The target was a DUF3800 domain-containing protein from Pseudonocardiaceae, or possibly one domain of it: MSLHAFVDESRRRDTYFLAAAVIDPGEVAVLRKLLRGLLFAGQRELHFKKEKPERRKAVLSKLVECGPVVHVYQRDCADSEERARQACLVRMLDDLLDMRLRRLVLDSREERNLHDAQTIRAALGKRPSHSEVVYEHMVSTQEQLLWIADVAAWCAGAGGDWARRVRPLIAKTVVLPDWP

The starting design was a 64-residue minibinder: MSERSRELLRRVDEGLRNGMTIAELEALMDEVREQILDVAGSYMAFRRLKKALIKLRRERRRAA

Structure prediction before any mutation:
């Protein structure tokens, strides 16, 4: 059994959030079509945080009806956002590899850095089947499934009513550190 | 996997076999989210419950 994961991040003050939309490969095409259908004329991608509140609520309602599953990882980042990202990414990868992750897509930002690649390689190198996982950075205009992760990360960070509205998508929230 | 997680997963299996109301499905999804520490176990149970919930909501809309 294989899974695809589509990953995006958010930061609110001193808390870093990493969200993974965890998708069965057989559902990928259907979900992409649904997501494209949420766009207004002329839009090429969903800019969730830039939408009016009424639009955000409509998008969330539709996603909740369609059943994608999201995992959220969060950590304090007052000392270092990069360290918080790496910790979240390591834990997320460990969980997903236990679930037989086959494809990992991270939202491409201007800061594609060596640390992501080093972190992913280290996590994969600890596993016998690591060579079967494909990872890549993609832009959100070319991969609609990243929008699910963007929405979830933003809502988790916003808290309150937004966290409540996205909760039906969230199977697990991991607050790091979660070791003794 | 903990004994509590195994017990909860058995309750999920039984509920899905016997049928549940929307309220029962939502309550069980909350239990899975809160009680299963293992992320893989959470994913498996949550996905099954969510699919059942979506199906039931669609059926309810058609009946209305």
């Amino acid at each position: 059994m294989s899974l695809h994961a589509f990953v995006d991040e958010s930061r609110r003050r001193d808390t870093y959030f990493l969200a993974a939309a965890v998708i069965d490969p057989g559902e990928v095409a259907v979900l992409r079509k649904l997501l494209r259908g949420l766009l207004f004329a002329g839009q090429r991608e969903l800019h969730f945080k830039k939408e009016k509140p009424e639009r955000r609520k409509a998008v969330l309602s539709k996603l909740v009806e369609c059943g994608p599953v999201v995992h959220v990882y969060q950590r304090d980042c007052a000392d270092s956002e990069e360290r918080a990202r790496q910790a979240c990414l390591v834990r997320m990868l460990d969980d997903l590899l236990d679930m037989r992750l086959r494809r990992l897509v991270l939202d491409s930002r201007e800061e594609r850095n060596l640390h992501d690649a080093q972190t992913i390689r280290a996590a994969l190198g600890k596993r016998p089947s690591h060579s079967e996982v494909v990872y890549e950075h993609m832009v959100s205009t070319q991969e609609q499934l990243l929008w699910i992760a963007d929405v979830a990360a933003w809502c988790a960070g916003a808290g309150g009513d937004w966290a409540r509205r996205v909760r039906p998508l969230i199977a697990k929230t991991v607050v790091l550190p979660d070791w003794p | 996997m903990s004994e509590r997680s195994r017990e909860l997963l058995r309750r999920v299996d039984e509920g899905l076999r016997n049928g549940m109301t929307i309220a029962e499905l939502e309550a069980l999804m909350d239990e899975v989210r809160e009680q299963i520490l293992d992320v893989a176990g959470s994913y498996m149970a949550f996905r099954r419950l969510k699919k059942a919930l979506i199906k039931l909501r669609r059926e309810r809309r058609r009946a209305a």

The site combined target strand residues (Leu3, Val22, Val69, His71), the stretch from Arg167 to Lys172, and nearby side chains including Asp24, Glu65 and Met99. The binder's third helix lay across it, carrying Tyr43, Phe46, Arg47 and Lys50, while Asp30, Arg33 and Glu34 on its second helix met target Arg167.

Nothing was measured in a lab: the structures and the effect of each change came from a prediction model. Each step altered the best design so far, called the template.

The first step put valine in place of Tyr43 and scored far below the starting design, which remained the template. The tyrosine had rested against target Leu3, Val22, Val69, His71 and Met99, and without it no reliable complex was predicted. Valine was probably too short to span this largely hydrophobic patch.

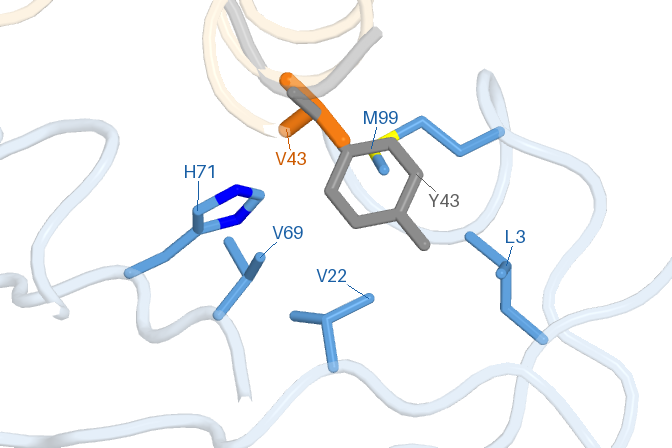
Valine (new, orange) in place of Tyr43 (old, gray), overlaid on the template's pose with target Leu3, Val22, Val69, His71 and Met99 in blue. The close-ups each come from a single predicted structure, whose polar contacts are dashed; the discussion ignores those that don't recur across predictions.

With tryptophan in place of Phe46, also in the third helix, predicted binding was stronger, and this became the template. The larger ring kept phenylalanine's contacts with target Val69, Leu169, Ile170 and Ala171 and added Pro168, so broader coverage may explain the gain. Elsewhere, binder Val32 formed a backbone hydrogen bond to target Lys172, while Tyr43 lost touch with His71.

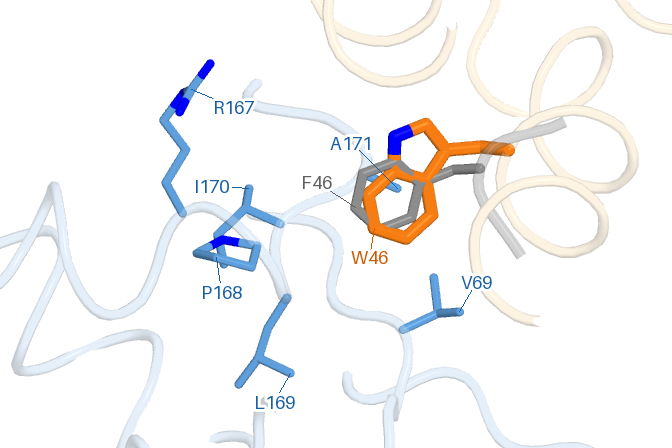
Tryptophan in place of Phe46, with target Val69 and Arg167 through Ala171.

The next step combined tryptophan in place of Tyr43, tyrosine in place of both Trp46 and Lys50, and alanine in place of Arg60. It scored above the template and replaced it. Trp43 extended the packing to target Met1 and His71 and hydrogen-bonded to the Val22 backbone. Tyr46 gave up Leu169 but bonded to the Pro168 backbone. Tyr50 traded lysine's bonds to the Pro68 and Pro168 backbones for one to Val64, and lay against Gly67, Pro168 and Leu169. Position 60 made no lasting contact either way. Rings with a hydrogen-bond donor plausibly suited this mix of nonpolar surface and exposed backbone, though no single substitution could be credited.

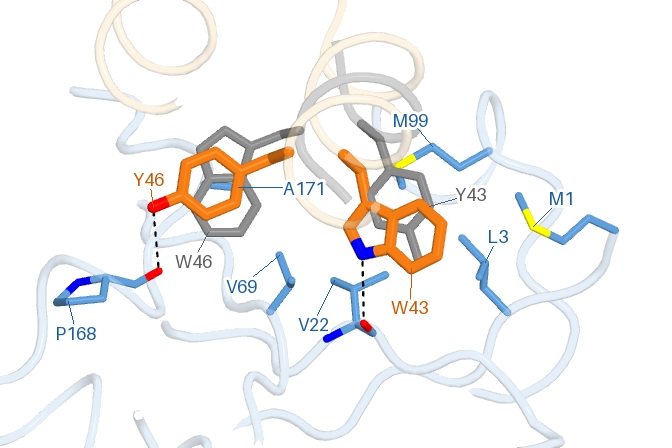
Tryptophan in place of Tyr43 and tyrosine in place of Trp46, with target residues including Val22, Val69 and Pro168.

Leucine in place of Arg47, together with histidine in place of Tyr50, scored far below the template and was dropped. No dependable pose emerged. Leucine could not reproduce arginine's salt bridges to target Asp24 and Glu27, and the shorter histidine may have failed to reach the Val64 backbone. Either loss could have been responsible.

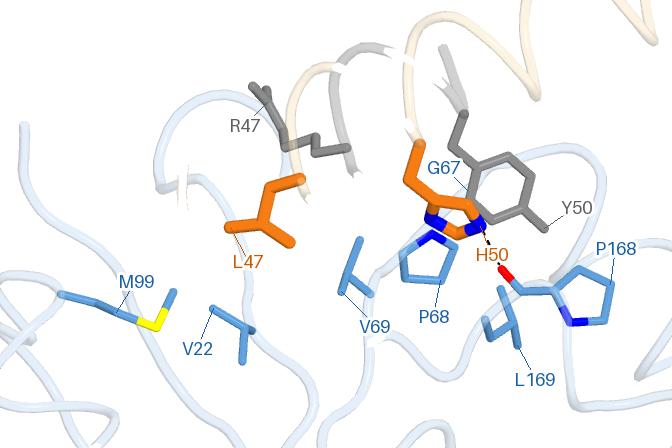
Leucine in place of Arg47 and histidine in place of Tyr50, with target residues including Gly67, Val69 and Pro168.

A design with phenylalanine in place of Leu28 and leucine in place of Ala40 was predicted to bind better and became the template. Position 28, in the second helix, stayed clear of the target. Leu40, in the third, touched target Met99 as alanine had, perhaps with more nonpolar surface. Binder Arg61 gained a salt bridge to target Glu65 and Arg47 reached Val69, while Trp43 lost His71 and Ile54 lost Cys66. These shifts gave no clear explanation.

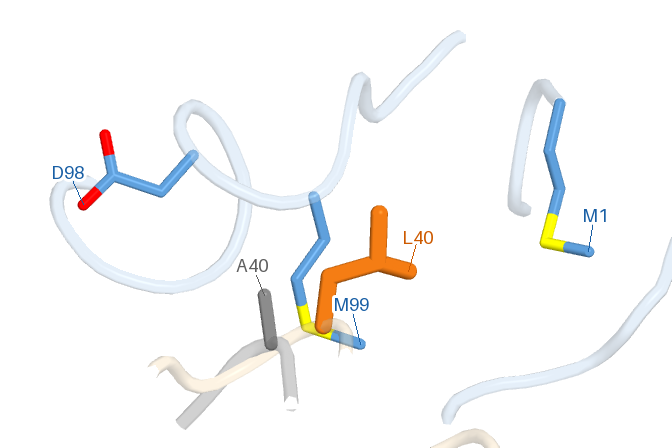
Leucine in place of Ala40, with target Met1, Asp98 and Met99.

Predicted binding was far weaker with serine in place of Trp43 and glutamine in place of Arg61, so the template stood. The model could not place the binder with confidence. Small, polar serine presumably left the patch around target Leu3, Val22, Val69 and Met99 uncovered, although glutamine also removed the charge that had paired with Glu65.

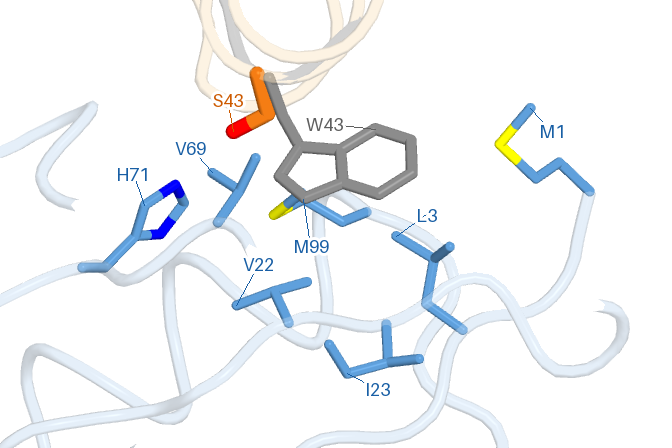
Serine in place of Trp43, overlaid on the template's pose with target residues including Leu3, Val22, Val69 and Met99.

Four third-helix substitutions came next: phenylalanine in place of Leu40, tryptophan in place of Tyr50, glutamine in place of Lys51 and leucine in place of Ile54. They scored far below the template and were discarded. The original residues had touched target Met99, the Val64 backbone, Glu27 (through a salt bridge) and Glu65, respectively. With no trustworthy structure for the variant, the cause could not be located.

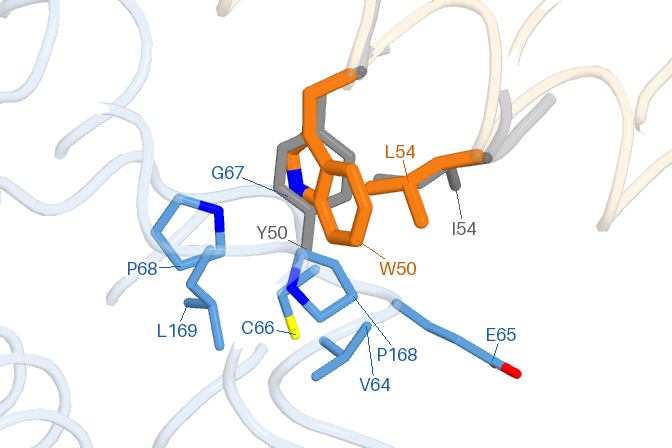
Tryptophan in place of Tyr50 and leucine in place of Ile54, overlaid on the template's pose with target Val64 through Pro68, Pro168 and Leu169.

Methionine in place of Trp43, paired with valine in place of Arg61, was predicted to bind far worse and was not kept. The pose again became uncertain. Methionine is hydrophobic but has neither a flat ring nor a donor for the target's Val22 backbone, which suggested that nonpolar character alone was insufficient here. The bridge to target Glu65 was sacrificed too, clouding that reading.

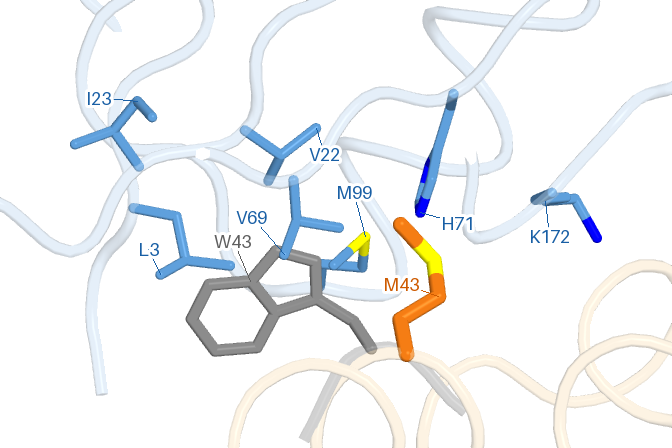
Methionine in place of Trp43, overlaid on the template's pose with target residues including Leu3, Val22, Val69 and Met99.

Another step brought methionine in place of Leu8, proline in place of both Ile36 and Val39, and asparagine in place of Ser42. It scored above the template, and all four were carried forward. Positions 8 and 36, in the first helix and a loop, had no lasting target contact before or after. Pro39, early in the third helix, kept target Asp95 and Met99 but lost Lys172. Where serine had made no consistent contact, Asn42 hydrogen-bonded to target His71 and the Ala171 backbone. That amide was the most visible candidate for the gain, though the prolines may also have stiffened the turn into the helix.

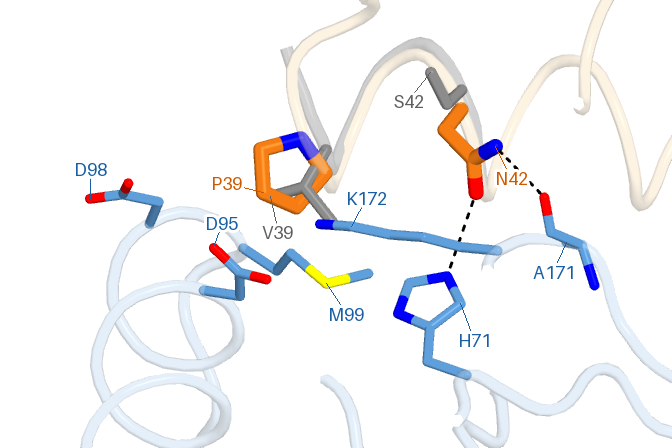
Proline in place of Val39 and asparagine in place of Ser42, with target residues including His71, Asp95, Met99 and Ala171.

Methionine in place of Arg33, on its own, scored far below the template and was rejected. No convincing complex remained. Despite lying close to the like charge of target Arg167, the arginine had packed against it and hydrogen-bonded to the backbones of Arg167 and Ile170. Methionine offered similar length without donors, so those bonds probably outweighed any repulsion.

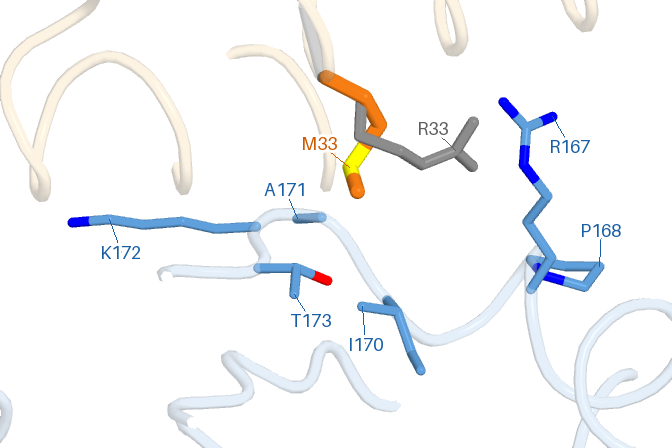
Methionine in place of Arg33, overlaid on the template's pose with target Arg167, Pro168 and Ile170 through Thr173.

Lysine in place of Arg33, asparagine in place of Leu40, phenylalanine in place of Tyr50 and tyrosine in place of Ile54 together gave far weaker predicted binding, leaving the template unchanged. Lys33 preserved the backbone bonds, Asn40 still touched target Met99, and Tyr54 added Val64 to its Glu65 contact. Phe50 packed much as tyrosine had but lacked the hydroxyl to bond with Val64. Binder Asn42 also lost His71, and Tyr46 lost Val69. The missing hydrogen bonds may have mattered, but their share was unresolved.

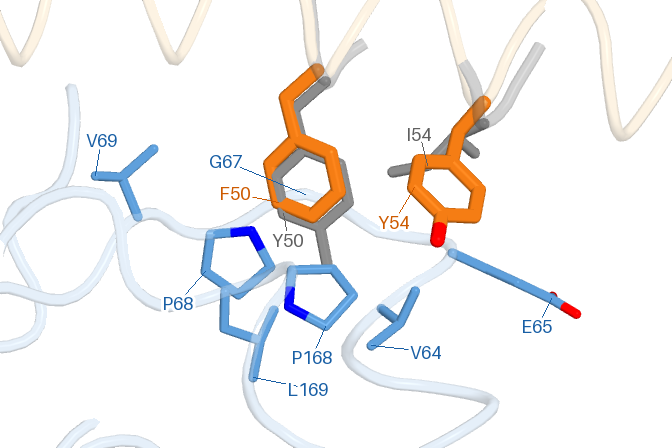
Phenylalanine in place of Tyr50 and tyrosine in place of Ile54, with target residues including Val64, Glu65 and Pro168.

A variant with arginine in place of Leu40, valine in place of Asn42, tryptophan in place of Tyr50 and serine in place of Arg61 scored below the template and was set aside. Arg40 kept target Met99 but brought its positive charge near Arg100. Val42 touched Ala171 without either hydrogen bond, and Ser61 left Glu65. Trp50 spread onto target Pro68 and Val69 yet lost the Val64 backbone bond. The wider packing apparently did not offset the other changes.

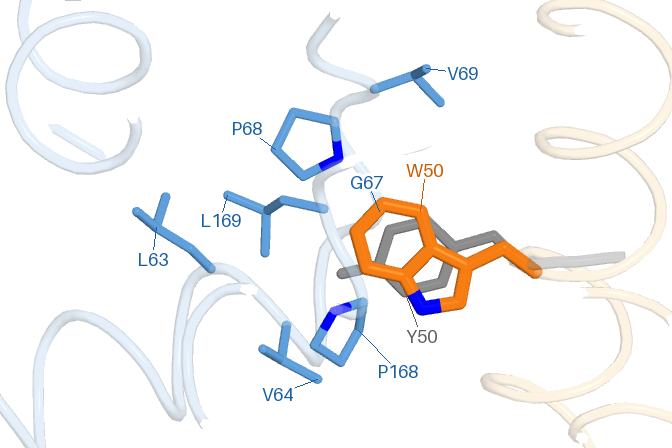
Tryptophan in place of Tyr50, with target residues including Val64, Pro68, Val69 and Pro168.

Glutamate in place of Asp30 scored about level with the template, which was retained. Both acids formed a salt bridge with target Arg167, suggesting that this second-helix position tolerated the extra length.

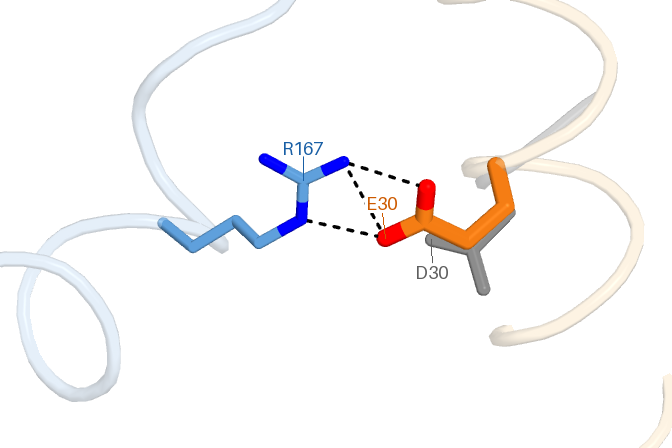
Glutamate in place of Asp30, with target Arg167.

With tryptophan in place of Asn42 as the only substitution, the design was predicted to bind far worse and was not adopted. The ring touched target Ala171 but made neither of asparagine's hydrogen bonds, and binder Arg33 lost its hold on target Arg167. The bulk may have shifted the binder, and new contacts with target Asp24, Asp98 and Arg100 did not compensate.

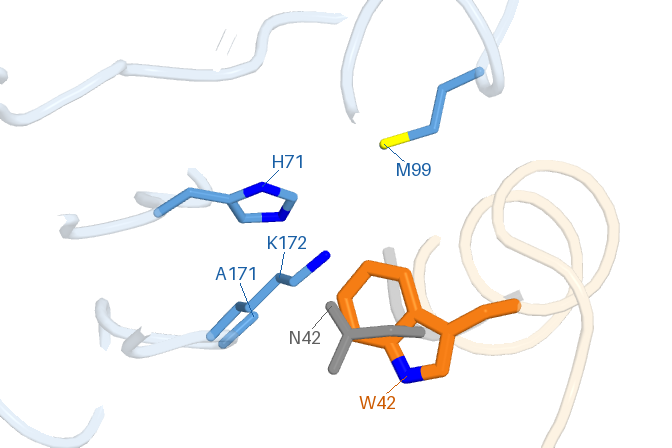
Tryptophan in place of Asn42, with target His71, Met99, Ala171 and Lys172.

The following step used glutamate in place of Asp30, alanine in place of Arg33, tyrosine in place of Leu40 and phenylalanine in place of Tyr46. It scored far below the template, which stayed. Glu30 kept its salt bridge and Tyr40 added target Met1. However, Ala33 merely touched target Ala171, forfeiting arginine's backbone bonds, and Phe46 lost the bond to Pro168. The Asn42 bond to target His71 and the Arg61 bridge also disappeared. The earlier methionine result made position 33 a likely contributor.

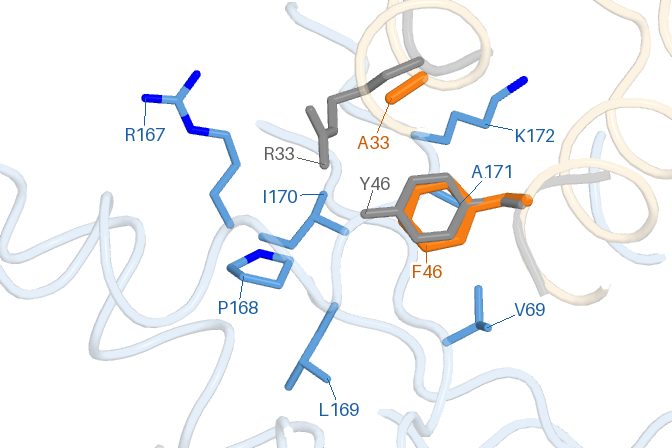
Alanine in place of Arg33 and phenylalanine in place of Tyr46, with target Val69 and Arg167 through Lys172.

Alanine in place of Arg61 left predicted binding about the same, and the template was kept. The salt bridge to target Glu65, made from the far end of the third helix, vanished at little apparent cost. This pointed to position 43 as the likelier cause in the two earlier steps that changed both residues.

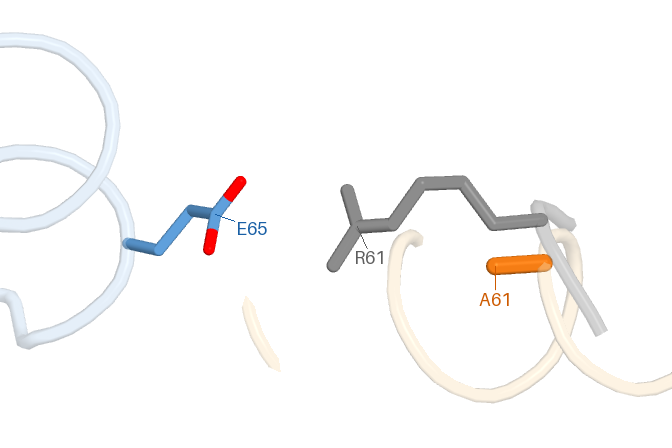
Alanine in place of Arg61, with target Glu65.

The best design overall was the template from the step that introduced Asn42. It scored far above the start and had a confidently predicted interface: MSERSREMLRRVDEGLRNGMTIAELEAFMDEVREQPLDPLGNWMAYRRLYKALIKLRREARRAA

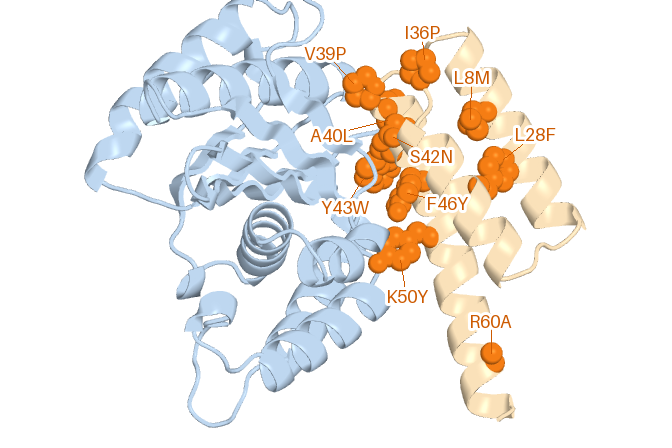
The whole final complex, with the target in pale blue, the binder in pale orange and side chains that differ from the start as orange spheres.

The predictions favored a large aromatic at binder position 43, covering target Leu3, Val22, Val69 and Met99, with tryptophan also bonding to the Val22 backbone. They favored arginine at 33 for the Arg167 and Ile170 backbones, and a compact hydrogen-bonding residue, asparagine, at 42 for His71 and Ala171. Tyrosines at 46 and 50 supplied both packing and backbone bonds, though their individual worth was never isolated. The same caveat applied to Pro39 and Leu40 against target Met99, and to Arg47 and Lys51 facing the acidic patch of Asp24 and Glu27. Either acid served at 30, and the salt bridge from 61 was dispensable.

The predictions argued against small or non-aromatic residues at 43, a side chain without donors at 33, and a bulky ring at 42. More tentatively, they disfavored a positive charge at 40, near target Arg100, and giving up the tyrosine hydroxyls. Overall, the favored binder covered the hydrophobic patch with aromatic rings and hydrogen-bonded to the exposed target backbone around it.